The target is a MarR-family transcriptional regulator, a DNA-binding protein from Actinomycetes. The site is mostly helical, a patch of hydrophobic side chains bordered by charged residues and a few loops.

Target sequence: MSGRRQIGDADYTRLLTVRTALRQFERWSAAQATGHGLTASQHQLMLAIRGHPGDHGPTISEAAEYLLIRQHSAVELADRSEAAGLIIRTKDSNDHRAVRLQLSAQGARTLEALTSAHLEEIDRLIPLFESMIDTLTIP

The binder is an 83-residue helical miniprotein that starts as: SDSPQAVQLLVLLFDRILSRGGDPERLRRFLRFLKALERFGVISDRTYEVVKKRAYRRAESLGDEELARRVLEIAREVFGSDD

Structure prediction before any mutation:
């Protein structure tokens, strides 16, 4: 299976197509968040909180790791999200210096709606990406 | 550069492969595709690393231990070579 092949004009077109589709999805997704009163960063924080394993929400440090942002930026994002009524923060009972994050009821409903919309859009985009996966055979 | 929406899209594509049974060939192709996107600059190194991390965590969160083990084995095969 394999074979080394030269990169040609069609390969550059495929790469451009993937990049264009990614950017179009980025703009569409940001508009979805805005339509629900969120920034894109708030949407991503809420997803990190909901996807955190276990019975408790992540700490601020864990959220920063999920989002690959600095601790200070995660604190600022959490502040804005709490002020917007999207999340709740509490002190960790085992380490009172740690703050844990949970979705509010409003945050959970908002994230569910956004997730549903994103899954529908992904279904629409699947044929394009499957085509690109199949044609970008790079050993 | 850094794009949480690109991360979300790529993770959701990965999730679709998992939801359809996690075919080993499709998993392998997707992970190679992800590696190619970073190699050719379509996504940044940072976006690539975040997608990998979230895909691993998604696989670990599944209740299907065999599928999770399959994903981790294939990820080690594709990313561990670092070619």
């Amino acid at each position: 299976m394999s074979g080394r092949r030269q990169i040609g004009d069609a390969d550059y077109t495929r790469l451009l197509t993937v990049r264009t589709a990614l950017r179009q999805f980025e703009r569409w997704s940001a508009a979805q968040a805005t339509g629900h009163g969120l920034t894109a960063s708030q949407h991503q924080l809420m997803l990190a909180i909901r996807g955190h394993p276990g019975d408790h929400g992540p700490t601020i440090s864990e959220a920063a790791e999920y989002l690959l942002i600095r601790q200070h930026s995660a604190v600022e994002l959490a502040d804005r999200s709490e002020a917007a009524g999207l999340i709740i923060r509490t002190k960790d009972s085992n380490d009172h210096r740690a703050v844990r994050l949970q979705l509010s009821a409003q945050g959970a409903r908002t994230l569910e709606a956004l997730t549903s919309a994103h899954l529908e859009e992904i279904d629409r985009l699947i044929p394009l990406f499957e085509s690109m996966i199949d044609t970008l055979t790079i050993p | 550069s850094d794009s949480p929406q690109a991360v979300q899209l790529l993770v959701l594509l990965f999730d679709r492969i998992l939801s359809r049974g996690g075919d080993p060939e499709r998993l392998r192709r997707f992970l190679r595709f992800l590696k190619a996107l970073e190699r050719f600059g379509v996504i940044s190194d940072r976006t690539y690393e975040v997608v990998k991390k979230r895909a691993y965590r998604r696989a670990e969160s599944l209740g299907d231990e065999e599928l999770a083990r399959r994903v981790l084995e294939i990820a080690r095969e594709v990313f561990g070579s670092d070619d």

Nothing here is measured at the bench; all structures and effects on binding are computed predictions. Each round mutates the parent sequence, meaning the best design so far, and is compared with it.

## Round 1: V42R/R46V

V42R/R46V is computed to be strongly unfavorable. In the parent, loop residue Val42 rests against target Leu15 and Arg19, while Arg46 in helix 3 hydrogen-bonds to the backbone of target Leu68. The mutant cannot be placed reliably, so repulsion between the new Arg42 and target Arg19 is only a guess.

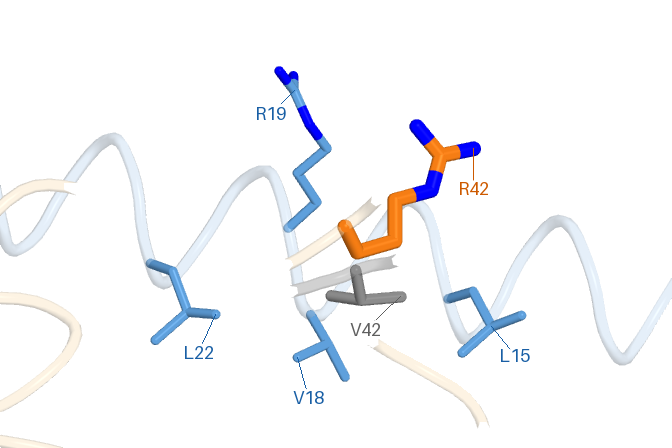
V42R near target Leu15 and Arg19, with the old side chain gray, the new one orange and target residues blue. Each close-up shows one of several predicted models, with close polar atoms joined by dashes; only those that persist from model to model count as bonds in the text.

## Round 2: L12E/R16K

L12E/R16K is computed to be strongly favorable and becomes the parent sequence. In helix 1, Glu12 keeps leucine's contact with target Ile122 and adds Leu119. Lys16 lies against target Ile126 as arginine did, but also forms a salt bridge with Asp123. Binder Asp2 picks up target Leu68 too. The new charge pair plausibly helps, though neither mutation is tested alone.

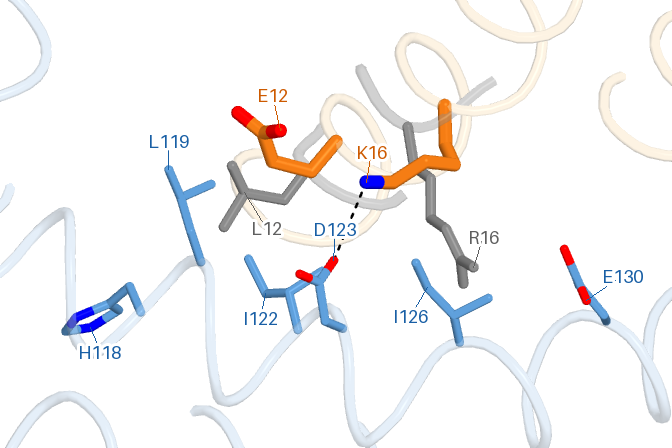
L12E and R16K with target Leu119, Ile122, Asp123 and Ile126.

## Round 3: Q5N/R26N

The computed effect of Q5N/R26N is unfavorable. In helix 1, the shorter Asn5 gains hydrogen bonds to target Glu26 and Ser29 but no longer reaches Gln44. In helix 2, Asn26 gives up arginine's salt bridge to target Asp134. Binder Gln8 and Arg46 also lose hydrogen bonds, so the new polar contacts may not repay the wider disturbance.

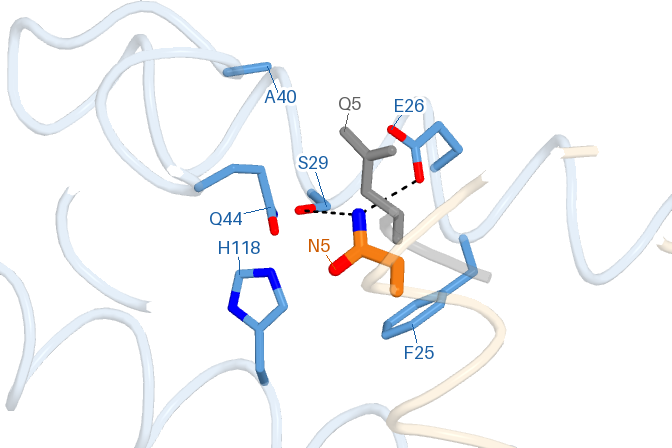
Q5N with target Phe25, Glu26, Ser29 and Gln44.

## Round 4: L9Y/V50N

L9Y/V50N is computed to be unfavorable by a wide margin. Leu9 of helix 1 normally nestles among target Leu22, Phe25 and Phe129, and Val50 of helix 3 touches target Leu68. No dependable arrangement emerges for the mutant. Tyrosine may crowd the first patch, and polar asparagine may suit the second poorly.

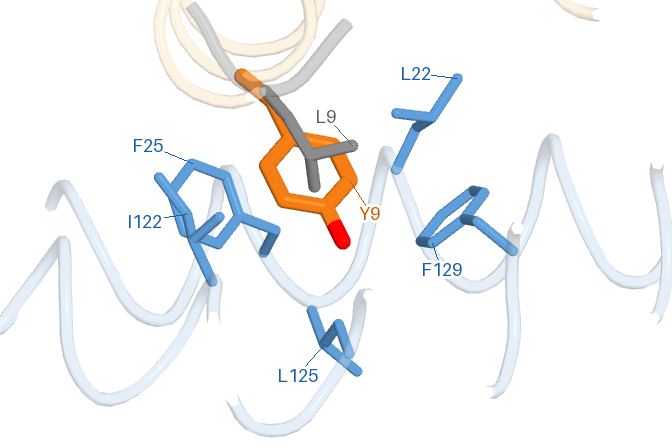
L9Y among target Leu22, Phe25 and Phe129.

## Round 5: R20K/F33I

For R20K/F33I, the computed outcome is unfavorable. Lys20 in helix 1 preserves the salt bridge to target Glu130. In helix 2, Phe33 spans target Val18, Phe129, Met132, Ile133 and Leu136, whereas isoleucine reaches only Met132 and Ile133. Losing the broad ring seems the likelier cost.

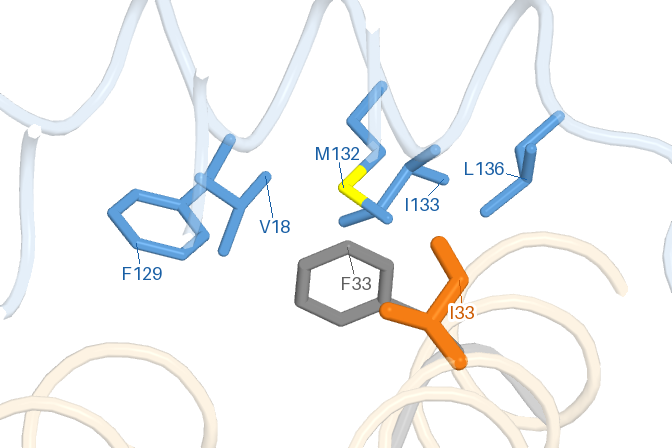
F33I with target Val18, Phe129, Met132, Ile133 and Leu136.

## Round 6: D2E/A36R

D2E/A36R is computed to be neutral, so the parent sequence stays. Loop residue Glu2 touches target Leu68 just as aspartate did. Ala36 in helix 2 only grazes target Ile138, while Arg36 lies against Thr137 and Ile138 and hydrogen-bonds to the target backbone. The cost of ordering a flexible side chain may cancel those gains.

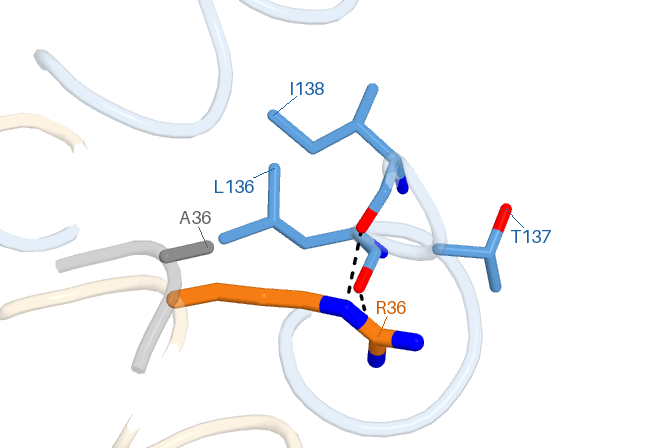
A36R beside target Leu136, Thr137 and Ile138.

## Round 7: Q5L/V42Q

Together, Q5L/V42Q is computed to be highly unfavorable. Leu5 keeps target Phe25 but drops Glu26 and Gln44, and binder Gln8 and Arg46 lose their hydrogen bonds. Gln42 retains target Leu15 and has a backbone hydrogen bond to Arg19, but lacks valine's packing against Val18 and Arg19. Each mutation may bring the wrong polarity to its surroundings.

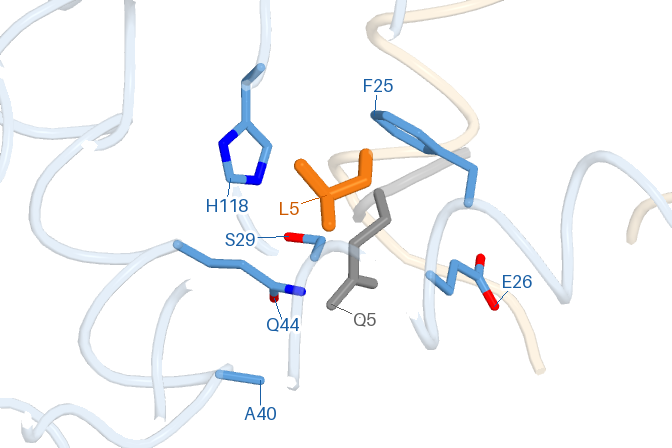
Q5L with target Phe25, Glu26 and Gln44.

## Round 8: K16Y/V42L

A strongly unfavorable result is computed for K16Y/V42L. The binder sits differently on the target. Tyr16 meets target Thr115, Ser116 and Leu119, without lysine's salt bridge to Asp123, and Leu42 leaves target Leu15 while gaining Leu22 and Phe129. Either the lost charge or the added bulk could drive the shift.

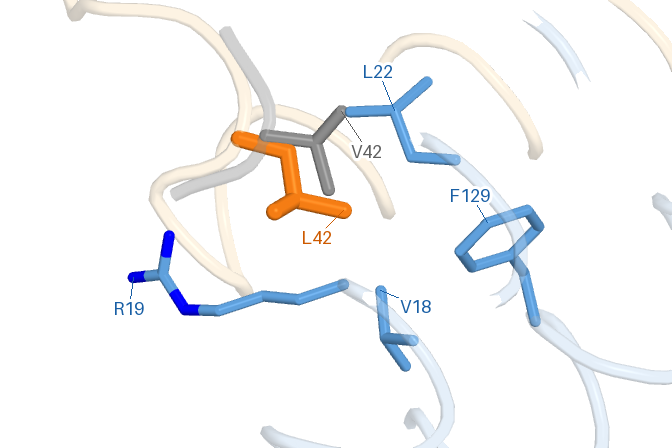
V42L with target Val18, Arg19, Leu22 and Phe129, the old binder overlaid on the new pose.

## Round 9: E12D/R20H

E12D/R20H is computed to be very unfavorable. Asp12, one methylene shorter than glutamate, holds target Ile122 but loses Leu119. His20, short and mostly uncharged, makes no lasting contact where arginine paired with target Glu130. Reach and charge may both matter along this stretch of helix 1.

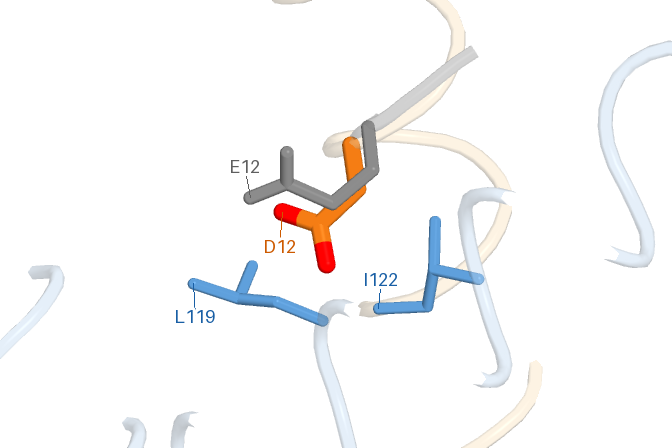
E12D beside target Leu119 and Ile122.

## Round 10: R26N/F40M

R26N/F40M comes out as unfavorable in the computation. Asn26 again lacks the bridge to target Asp134. At the end of helix 2, Phe40 touches target Ile7 and Leu15, but methionine keeps only Leu15, suggesting that a ring covers this surface better.

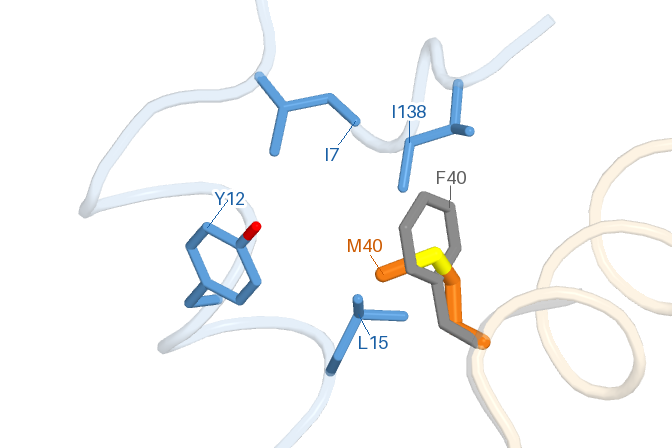
F40M with target Ile7, Tyr12, Leu15 and Ile138.

## Round 11: A6I/A36S

The pair A6I/A36S is computed to be unfavorable. Ile6 in helix 1 presses against target Leu22 and Glu26, which alanine scarcely reaches, and Ser36 remains marginal to the interface. Meanwhile binder Phe33 loses target Phe129. Extra bulk at position 6 may disturb the fit elsewhere.

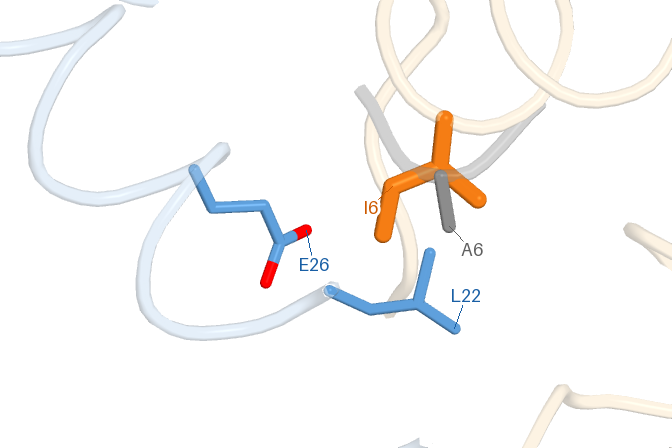
A6I beside target Leu22 and Glu26.

## Round 12: R46K/R57V

R46K/R57V is computed to make essentially no difference and is not kept. In helix 3, Lys46 loses arginine's hydrogen bond and most of its contact with target Leu68, while Val57 settles against target Pro53, which arginine only brushed. These effects may offset each other, or both may be small.

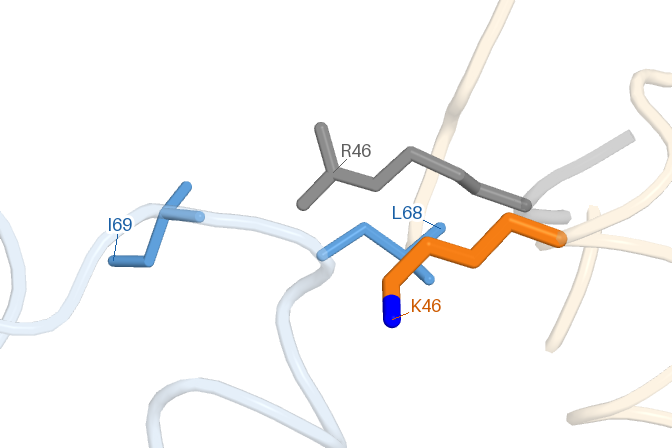
R46K near target Leu68 and Ile69.

## Round 13: L13Y/F33M

With L13Y/F33M, the computed change is unfavorable. Tyr13 in helix 1 exchanges leucine's contact with target Phe129 for a hydrogen bond to Glu130, and binder Arg20 loses its bridge to that same glutamate. Met33 retains only Phe129 and Ile133 of the target patch that phenylalanine covered. Competition for Glu130 and thinner packing could both contribute.

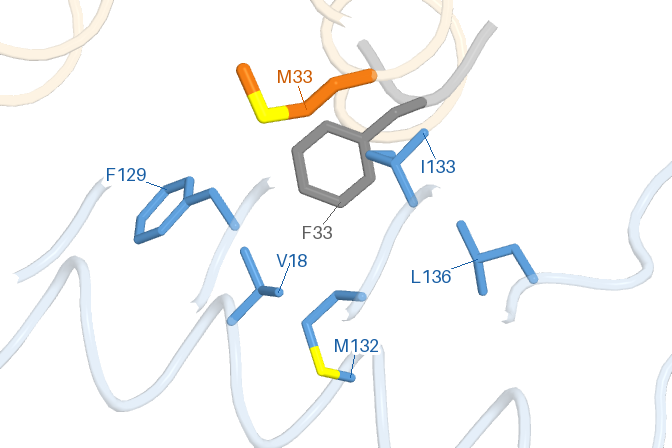
F33M with target Val18, Phe129, Met132, Ile133 and Leu136.

## Round 14: Q5M/L37H

Q5M/L37H is computed to be heavily unfavorable. Met5 touches target Phe25 and Ser29 but loses Glu26 and Gln44, and binder Gln8 parts from target Gln44 and Leu47. His37 in helix 2 still meets target Val18, although a polar ring probably suits that hydrophobic partner less than leucine does.

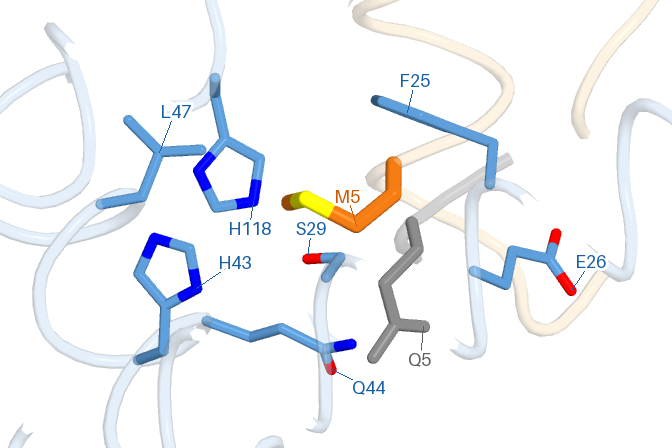
Q5M with target Phe25, Glu26, Ser29 and Gln44.

## Round 15: R26K/R39K

The computed effect of R26K/R39K is neutral, and the parent sequence is retained. Neither lysine in helix 2 stays in touch with the target, whereas Arg26 paired with target Asp134 and Arg39 grazed target Pro139. That salt bridge therefore appears dispensable.

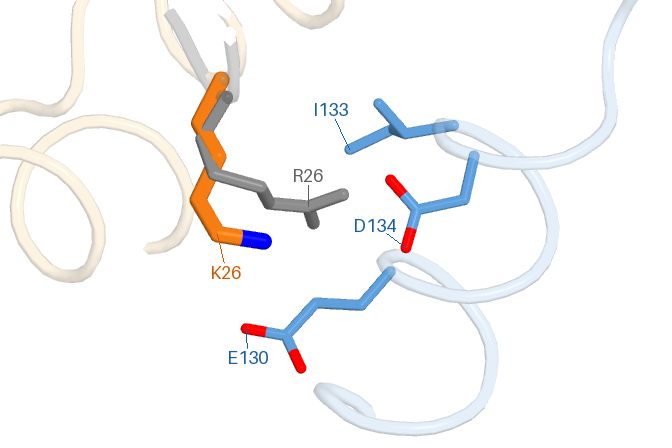
R26K near target Glu130, Ile133 and Asp134.

## Round 16: L13F/R26V

L13F/R26V is computed to be about even with the parent and is not carried forward. Phe13 keeps target Ile126 and Phe129 and adds Glu130 and Ile133, while Val26 has no persistent partner. Binder Phe33 loses target Met132 and Leu136, so the larger ring may simply redistribute the packing.

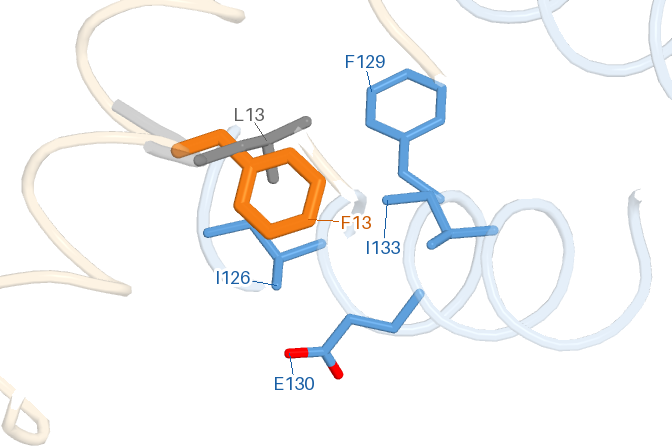
L13F with target Ile126, Phe129, Glu130 and Ile133.

## Round 17: A6I/R26F

An unfavorable outcome is computed for A6I/R26F. Ile6 again meets target Leu22 and Glu26, and Phe26 trades a salt bridge for packing against target Glu130 and Ile133. Despite other gains, binder Gln5, Leu13 and Arg20 lose target Phe25, Ile126 and Glu130, respectively. Sharing A6I with round 11 casts suspicion on that mutation without isolating it.

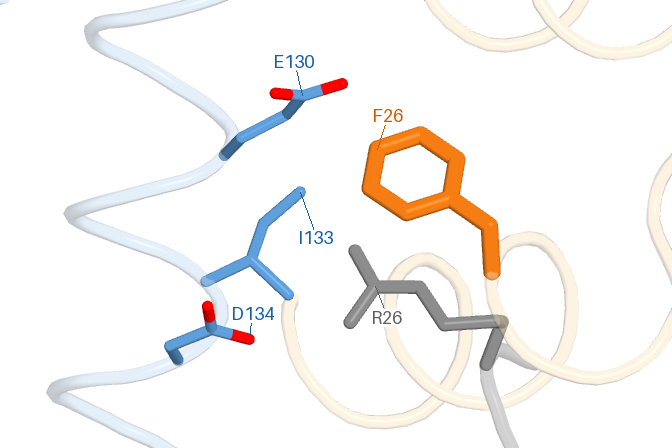
R26F beside target Glu130, Ile133 and Asp134.

## Round 18: L9F/V42R

L9F/V42R is computed to be severely unfavorable. There is no trustworthy structure from which to read new contacts. In the parent, Leu9 fits against target Leu22, Phe25 and Phe129, and Val42 against target Leu15, Val18 and Arg19. As earlier rounds suggest, these spots may have little room for larger side chains.

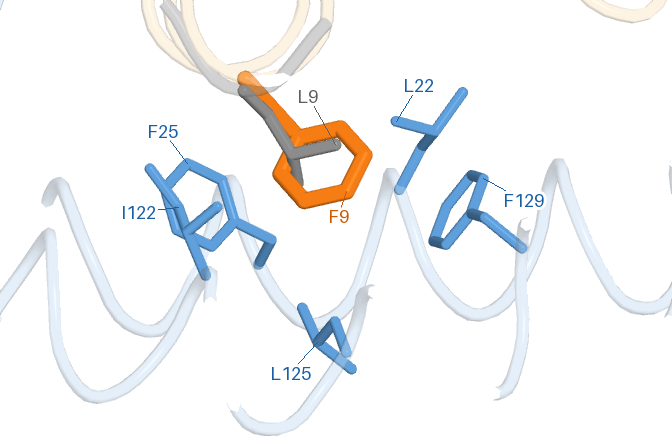
L9F among target Leu22, Phe25 and Phe129.

## Round 19: F40H/T47E

F40H/T47E is computed to be favorable and joins the parent sequence. His40 keeps phenylalanine's contacts with target Ile7 and Leu15, adds Ile138 and hydrogen-bonds to the backbone of Pro139. Glu47 in helix 3, like threonine, hardly reaches target Leu68, and binder Ser3 loses a hydrogen bond to target Glu26. A ring that can also donate a hydrogen bond is a plausible explanation, but Glu47 may contribute.

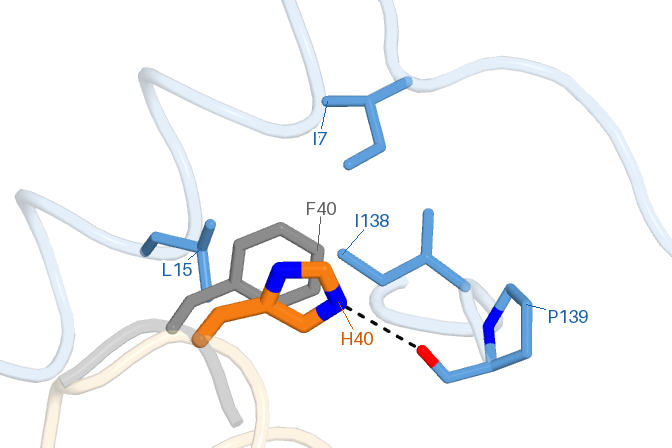
F40H with target Ile7, Leu15, Ile138 and Pro139.

## The resulting design

The best design carries L12E/R16K/F40H/T47E and is computed to be far more favorable than the start.

Final sequence: SDSPQAVQLLVELFDKILSRGGDPERLRRFLRFLKALERHGVISDREYEVVKKRAYRRAESLGDEELARRVLEIAREVFGSDD

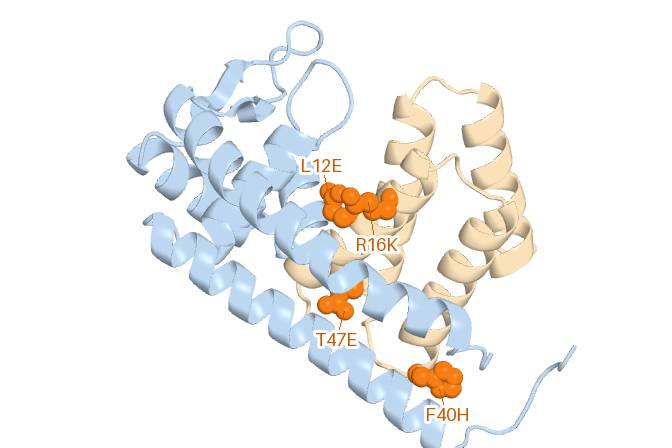
The final complex, with the target pale blue, the binder pale orange and the L12E/R16K/F40H/T47E side chains as orange spheres.

Because the mutations come in pairs, preferences at single positions are inferences. The predictions favor a hydrophobic center with closely matched side-chain sizes. On the binder, that means leucine at 9 against target Leu22, Phe25 and Phe129, leucine or phenylalanine at 13, and phenylalanine at 33 reaching from target Val18 to Met132 and Leu136. Leucine at 37 and a compact valine at 42 complete the packing around target Val18.

Around this center, they favor polar side chains with enough reach. Binder Gln5 and Gln8 meet target Gln44, binder Glu12 lies along target Ile122, and positive charges at 16 and 20 pair with target Asp123 and Glu130. Histidine at 40 offers both packing and a hydrogen bond to the target's C-terminal end.

Binder positions 2, 26, 39, 46 and 57 tolerate at least some substitution. The changes to avoid, according to the predictions, are added bulk at 6, 9 or 42, replacement of Gln5, loss of the ring at 33 or 40, polar side chains at 37 or 42, and removal of the positive charge at 16 or 20.